# Designing a minibinder against a reverse transcriptase-like protein

The target, a reverse transcriptase-like protein from the Terrabacteria group (possibly a single domain of it), has this sequence: MSPDGVRPRYVLIFDGGSIGNPGAAYGSYRLQRTGDPPQPVARLAFGHGTNNDAEYKALIAGLRGLQSVLAAAGRRPADVALEVRGDSRLVLEQLRGTWKVKNARLAELNREARGLLDLFGEVRLAHQERRRSVRVLGH

The starting design is a 93-residue minibinder: MRRRARAGGGSAAEVEELRELNNELGERMKRHESAVFDRLQKDPDRKALFQRGLDLFELVQNGEATAESLDEFERVLPRVERELAELEREDAQ

Computed backbone of the complex, before any changes:
């Protein structure tokens, strides 16, 4: 619990895709502390991969970027509330554990993402329509 | 007859047909993705079917499919399509 009894809140919006599936994988994310202006959208290239590879890699990059932002602000992940927004219902359900991931490569990415999410004091996963992702992140 | 079962575990053309069909079903699901997933969460048998279709498709996308898994994918996809059509009708009400 933070000193004021209200945890600082952050929002991470992420998206990934590929040109061809598999193909040239790309992604983006945006970080924002509630009450502050959002940070600029980060844009990423992941090399060859699938749409799902790209989704996970964009999320992981966003979570690691958030760790850096928190460290610079003197905050610990355990003391903040995080909302993660994505436009793939499948990826969000896999992160929740309600849909299984049997592909070994995706399971490794899922495990990495869940390990990073577990560092945070509160986590909420929220589905966002693709139209909103395009508006926020651009493609 | 090109449609007869053949040795060799499925041609590149057969794999591409399955991939295209799956992509078409994926596009249909995305039009109402939340509604489809919410209904699947309430129906374990439908959910298991869709999960299996996804698992088989990922084997194909990653170059990991076997003759056996391609045969299963060919059987599973029509069932996924039928259940998606039912879910679409249920959602339209």
């Amino acid at each position: 619990m933070s000193p004021d009894g209200v945890r600082p809140r952050y929002v991470l919006i992420f998206d990934g895709g590929s040109i061809g599936n598999p193909g040239a994988a790309y992604g983006s994310y945006r970080l924002q502390r509630t009450g502050d202006p959002p940070q600029p959208v980060a844009r990423l290239a992941f090399g060859h991969g699938t749409n799902n590879d790209a989704e996970y890699k964009a999320l992981i990059a966003g979570l690691r970027g958030l760790q850096s932002v928190l460290a610079a602000a003197g905050r610990r992940p355990a003391d903040v509330a995080l909302e993660v927004r994505g436009d793939s219902r499948l990826v969000l359900e896999q992160l929740r554990g309600t849909w299984k991931v049997k592909n070994a490569r995706l399971a490794e990415l899922n495990r990495e993402a869940r390990g990073l999410l577990d560092l945070f004091g509160e986590v909420r996963l929220a589905h966002q329509e693709r139209r909103r992702s395009v508006r926020v992140l651009g493609h | 007859m090109r449609r007869r079962a053949r040795a060799g575990g499925g041609s590149a053309a057969e794999v591409e047909e399955l991939r295209e069909l799956n992509n078409e079903l994926g596009e249909r699901m995305k039009r109402h993705e939340s509604a489809v997933f919410d209904r699947l969460q309430k129906d374990p048998d439908r959910k298991a079917l869709f999960q299996r279709g996804l698992d088989l498709f990922e084997l194909v996308q990653n170059g990991e499919a076997t003759a056996e898994s391609l045969d299963e994918f060919e059987r599973v996809l029509p069932r996924v399509e039928r259940e998606l059509a039912e879910l679409e009708r249920e959602d339209a009400q």

The site centres on the target's helical residues R89, L90 and E93 and its loop residues W99 and K102. Around them lie H127 on a strand, D87 and N21 in loops, and N51, N52 and L106 in helices. The binder meets this surface with helices 1 and 2.

Every structure and binding outcome here is a computed prediction, with no measured affinity behind it. Each trial mutates the running best and is compared with it.

## Helix 1 beside R89

What does E33R do? The binder's E33, in helix 1, packs against the target's R89 and hydrogen-bonds to H127. Predicted binding is greatly reduced. No reliable pose emerges, so the new contacts are unknown, but a positive side chain beside R89 is probably repelled where glutamate was attracted.

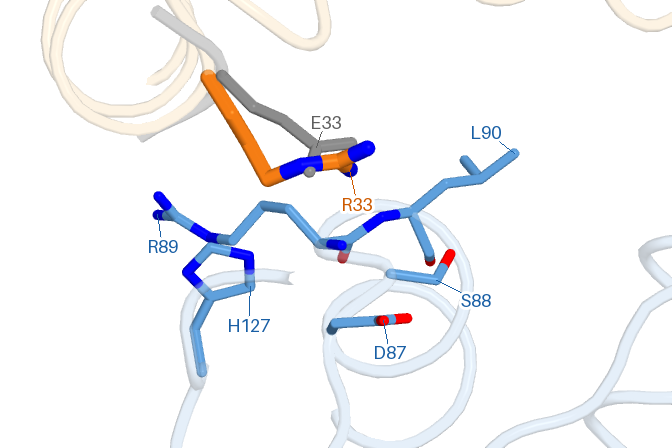
E33R laid onto the earlier pose near the target's R89, L90 and H127, with the old side chain gray, the new one orange and target residues blue. Throughout, dashed lines are the polar contacts of just the one model drawn; some don't hold up in repeat predictions, and the text doesn't count them.

## Along helix 2

How does Q61I fare? In helix 2, the binder's Q61 hydrogen-bonds to the target's N21. Computed binding goes up sharply, and this becomes the running best. Isoleucine packs against the target's P22 and T50. Elsewhere, the binder's R19 and N23 gain hydrogen bonds to the backbone of target G20, and its E27 forms a salt bridge with R130. Both the nonpolar packing and these added polar contacts may contribute.

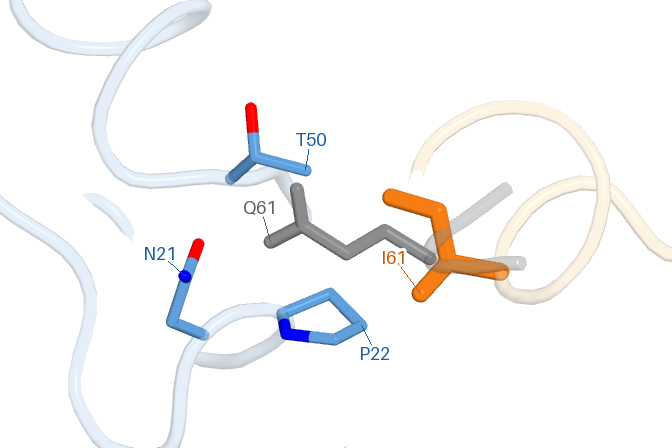
Q61I beside the target's N21, P22 and T50.

What follows from A48P? The binder's A48, in helix 2, has no lasting contact with the target. Predicted binding is improved, and the mutation is carried forward. Proline makes no lasting contact either, but the pose shifts. The binder's E33 gains a hydrogen bond to the backbone of target L90, S34 adds one to R89, and F37 now packs on E93. Its R19 and N23 let go of the target loop around G20. Proline restricts the backbone, so it may act indirectly by changing how the helices sit.

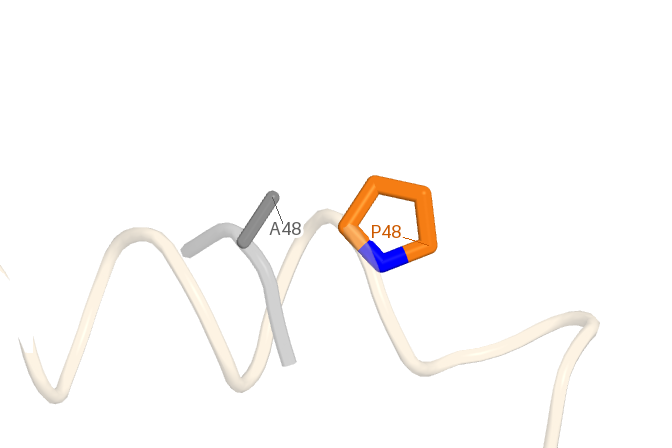
A48P, with the old binder laid onto the new pose and no target residue close enough to draw.

What is the effect of N62T? In the current pose, the binder's N62 in helix 2 hydrogen-bonds to the target's N52. Predicted affinity is much lower. Threonine packs against the target's L106 but loses the hydrogen bond, perhaps because its short, branched side chain cannot reach where the amide does.

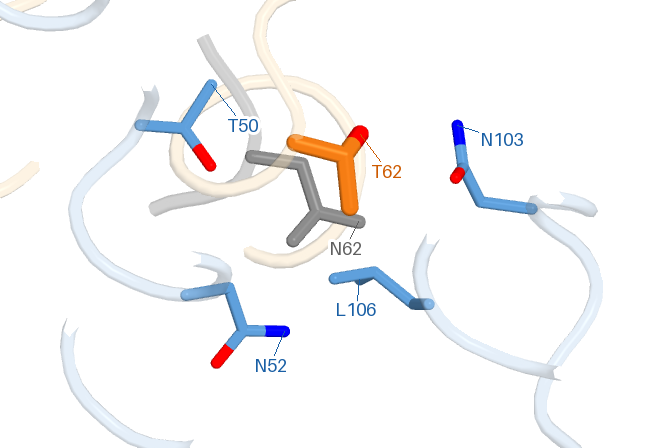
N62T among the target's T50, N52, N103 and L106.

## Helix 3

What happens with E88R? The binder's E88 sits in helix 3 and has no steady partner on the target. Predicted binding is essentially unchanged, and the mutation is not kept. Arginine finds no partner either, which probably explains why reversing the charge matters so little here.

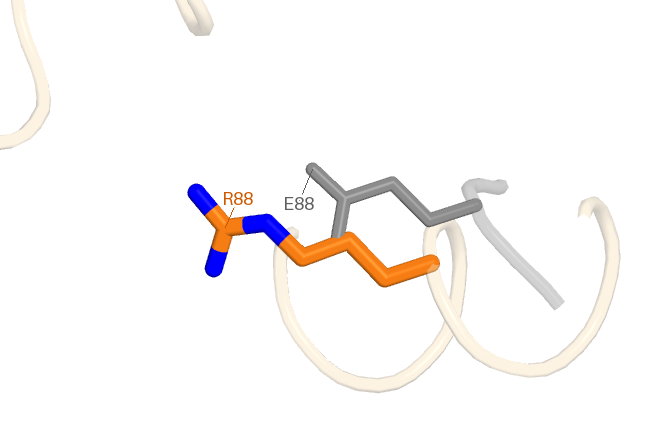
E88R, with no target residue near enough to be shown.

## Around L90, W99 and R89

How does E58Q turn out? The binder's E58, in helix 2, packs on the target's L90 and K102, hydrogen-bonds to W99 and forms a salt bridge with K102. The mutation is predicted to weaken binding. Glutamine still touches L90 and finds a hydrogen bond to Q94, but loses W99 and K102. New packing by the binder's E33, L40 and E64 does not make up the difference. Since the two side chains are similar in shape, the missing charge is the likely cause.

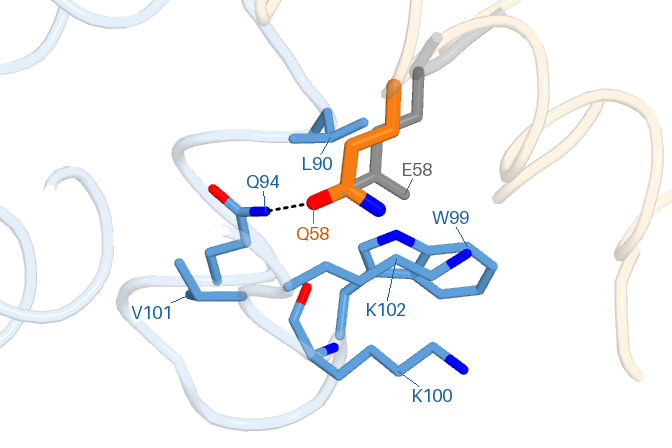
E58Q with the target's L90, Q94, W99 and K102.

What comes of F37L? From helix 1, the binder's F37 packs against the target's R89, L90, E93 and W99. Computed binding drops steeply. Leucine keeps the other partners but no longer reaches E93. Packing around target L90 also changes, with the binder's E33 and F57 gaining contact and E58 losing it. A smaller, branched side chain probably fills this space less well than a flat ring.

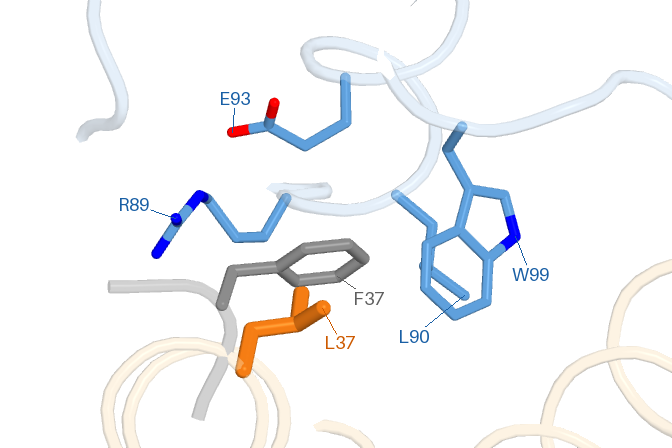
F37L amid the target's R89, L90, E93 and W99.

What does E33K do? The binder's E33 now packs on the target's R89 and hydrogen-bonds to the backbone of R89 and L90. Lysine is expected to hurt binding badly. As with arginine, no dependable pose is found. Both are positive, and neither side chain can accept hydrogen bonds from backbone NH groups as a carboxylate can, which may explain the shared result.

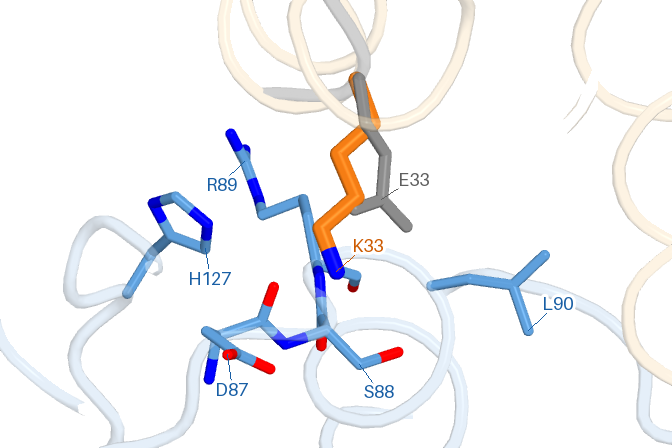
E33K laid onto the earlier pose beside the target's D87, S88, R89, L90 and H127.

How do K30V, F37M and L40M fare together? All lie in helix 1. The binder's K30 packs on the target's D87, with a salt bridge to it and a hydrogen bond to its backbone. F37 rests on R89, L90, E93 and W99, while L40 only grazes W99. Predicted affinity is far lower, and the pose is too uncertain to read. Losing both a charge pair and an aromatic ring could be responsible, but this trial cannot separate the mutations.

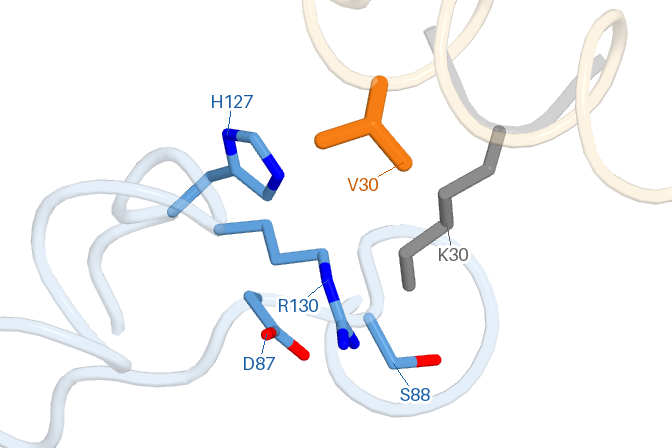
K30V laid onto the earlier pose near the target's D87, S88, H127 and R130.

What happens with S34W? The binder's S34, in helix 1, hydrogen-bonds to the target's R89 through both backbone and side chain, and packs against H127. Predicted binding is strongly reduced. Tryptophan packs on R89, L92 and H127 and hydrogen-bonds to the backbone of D87, but the hydrogen bonds to R89 are gone. Its bulk probably disturbs a close polar fit that the extra packing cannot replace.

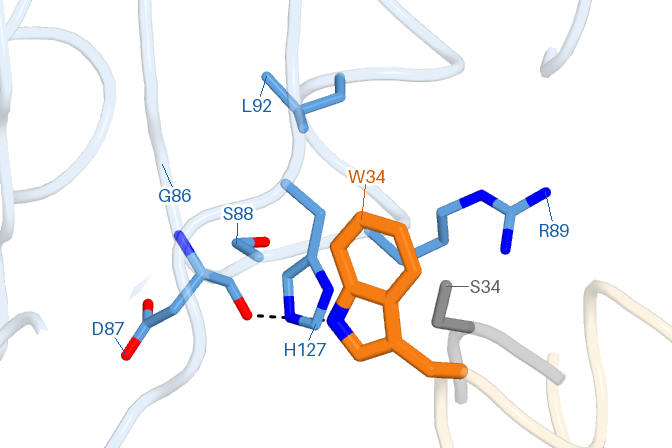
S34W beside the target's D87, R89, L92 and H127.

## The edges of the site

What is the combined effect of V15L, K47R and I61Q? The binder's V15 (helix 1) and K47 (helix 2) have no steady target contacts at this stage. Its I61 packs on the target's N52 and L90 and makes a backbone hydrogen bond to N21. Computed binding goes up, and all three mutations enter the running best.

L15 and R47 likewise make no steady contact. The restored Q61 packs on and hydrogen-bonds to the target's N51, and its backbone bonds to that of N52. These are not its partners in the starting design, so glutamine may suit the shifted pose better than the original one. Still, no single mutation can be given the credit.

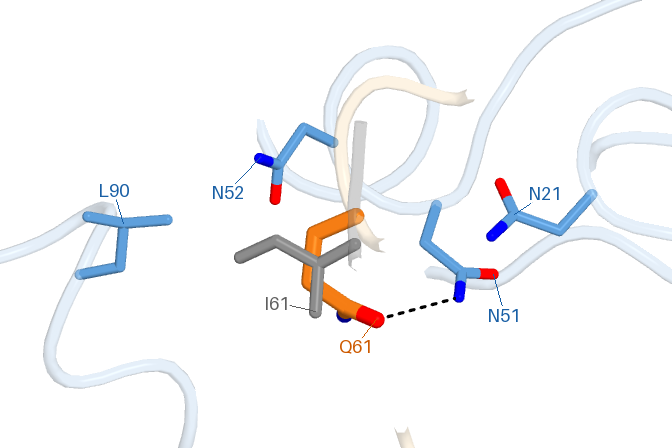
I61Q among the target's N21, N51, N52 and L90.

What follows from L40K? The binder's L40, in helix 1, just brushes the target's W99. Predicted affinity stays about level, so leucine remains. Lysine touches W99 just as lightly, suggesting that this position contributes little.

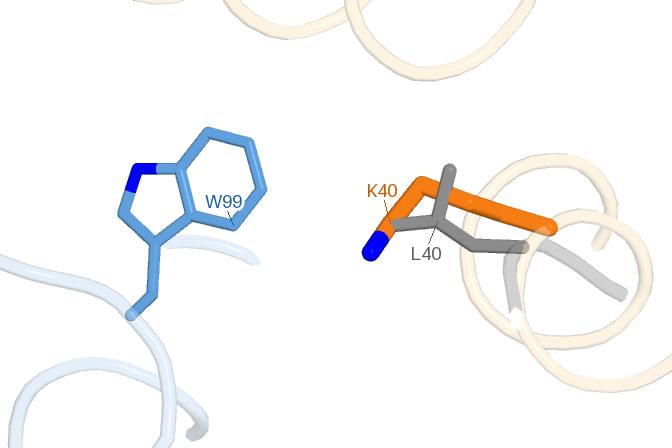
L40K next to the target's W99.

How does R19V turn out? The binder's R19, in helix 1, has no persistent target contact in the running best. The mutation is predicted to weaken binding severely. Valine has no such contact either, so the contacts do not explain the result. Valine's poor fit to helices is one possible cause.

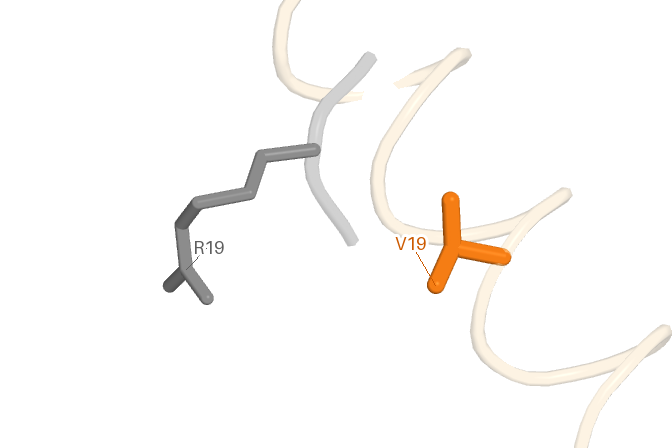
R19V, with the old binder laid onto the new pose and no target residue within drawing range.

## The W99 patch and the N21 loop

What do F37I, L40N and Q51G do together? The binder's F37 packs on the target's R89, L90, E93 and W99. L40 skims W99, and Q51 packs against it from helix 2. Computed binding falls a long way, and no trustworthy pose remains. The set removes side-chain bulk around W99 and puts flexible glycine in a helix. Either could matter, and the individual effects are unresolved.

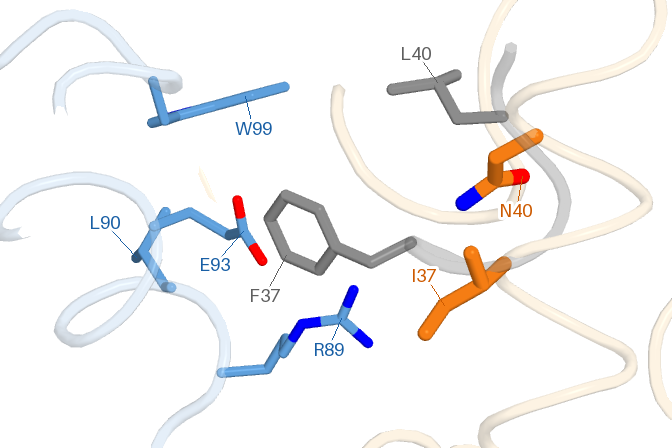
F37I and L40N laid onto the earlier pose by the target's R89, L90, E93 and W99.

What comes of F37M alone? The binder's F37 has the same partners, the target's R89, L90, E93 and W99. Predicted affinity is much lower. Methionine reaches E93 but loses L90, whereas leucine did the opposite. The ring appears broad enough to span both. This mutation alone could also account for much of the loss seen when it accompanied K30V and L40M.

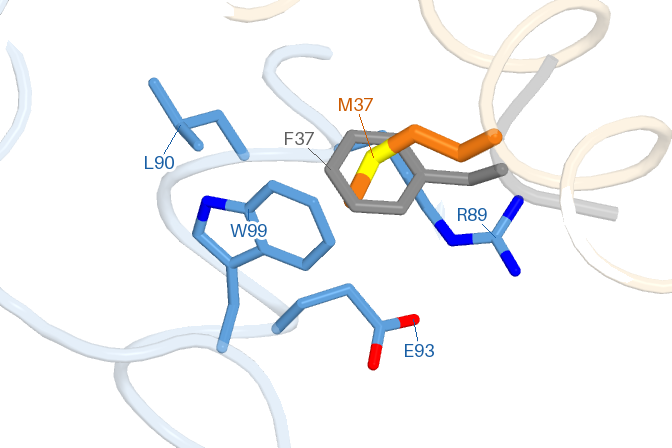
F37M within the target's R89, L90, E93 and W99.

What is the effect of V60L? The binder's V60, in helix 2, hydrogen-bonds through its backbone to the target's N21. Computed binding hardly moves, and valine stays. Leucine makes the same bond, as is reasonable for a contact that does not use the side chain.

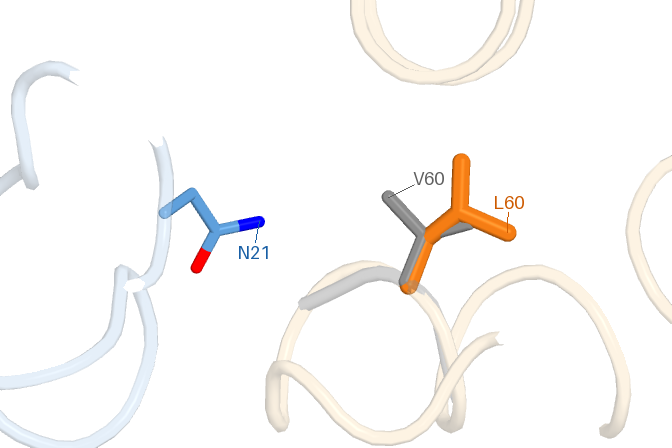
V60L beside the target's N21.

How does F37L fare in the present running best? The binder now also carries L15, R47 and Q61, and F37 still lies against the target's R89, L90, E93 and W99. The mutation is again expected to hurt binding greatly. Leucine once more misses E93, suggesting that the preference for the ring holds in both backgrounds.

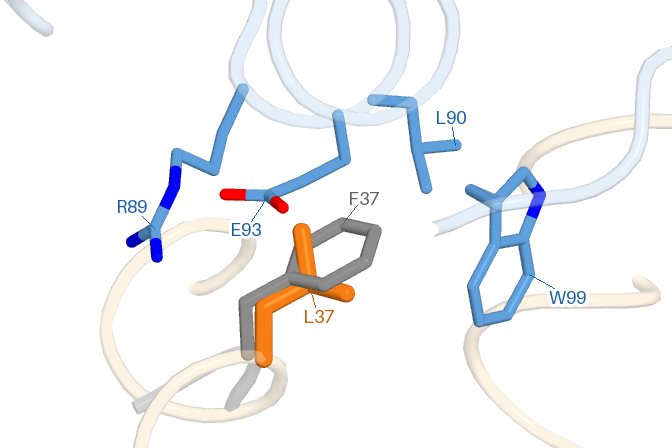
F37L with the target's R89, L90, E93 and W99.

## What the target wants from a binder

The overall best design has this sequence: MRRRARAGGGSAAELEELRELNNELGERMKRHESAVFDRLQKDPDRRPLFQRGLDLFELVQNGEATAESLDEFERVLPRVERELAELEREDAQ

It differs from the start by V15L, K47R and A48P, with position 61 back at glutamine. Its interface is modelled with confidence and its predicted binding is far better, although none of the changed side chains steadily touches the target.

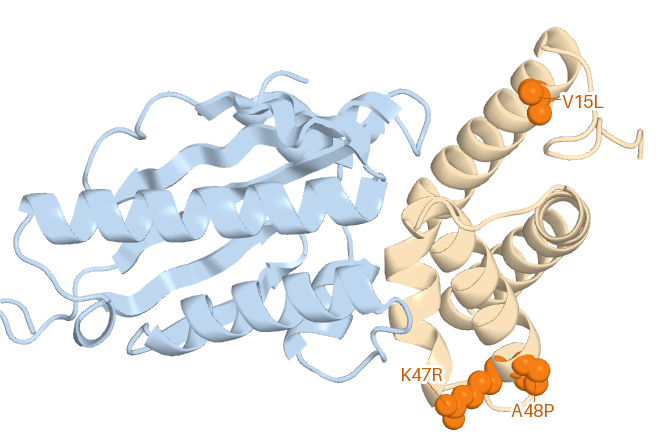
The whole final complex, with the target pale blue, the binder pale orange and the side chains that differ from the start as orange spheres.

On binder helix 1, the predictions favor phenylalanine at 37, spanning the target's R89, L90, E93 and W99. They also favor glutamate at 33 against the backbone of R89 and L90, and a small polar serine at 34 bonded to R89. The binder's K30 and D38 pair with target D87 and R89, though neither is tested alone.

On helix 2, they favor a negative charge at 58 for the target's K102, asparagine at 62 for N52, and proline at 48, apparently for the pose it brings. The binder's Q51 and L54 pack on W99, and D55 also pairs with K102. Position 61 works as isoleucine or glutamine, seemingly depending on context, while 40, 60 and 88 tolerate the substitutions tried.

The predictions argue against positive charge at binder position 33, tryptophan at 34, aliphatic replacements at 37, glutamine at 58 and threonine at 62. They also disfavor valine at 19, so a position with no target contact is not necessarily free to change.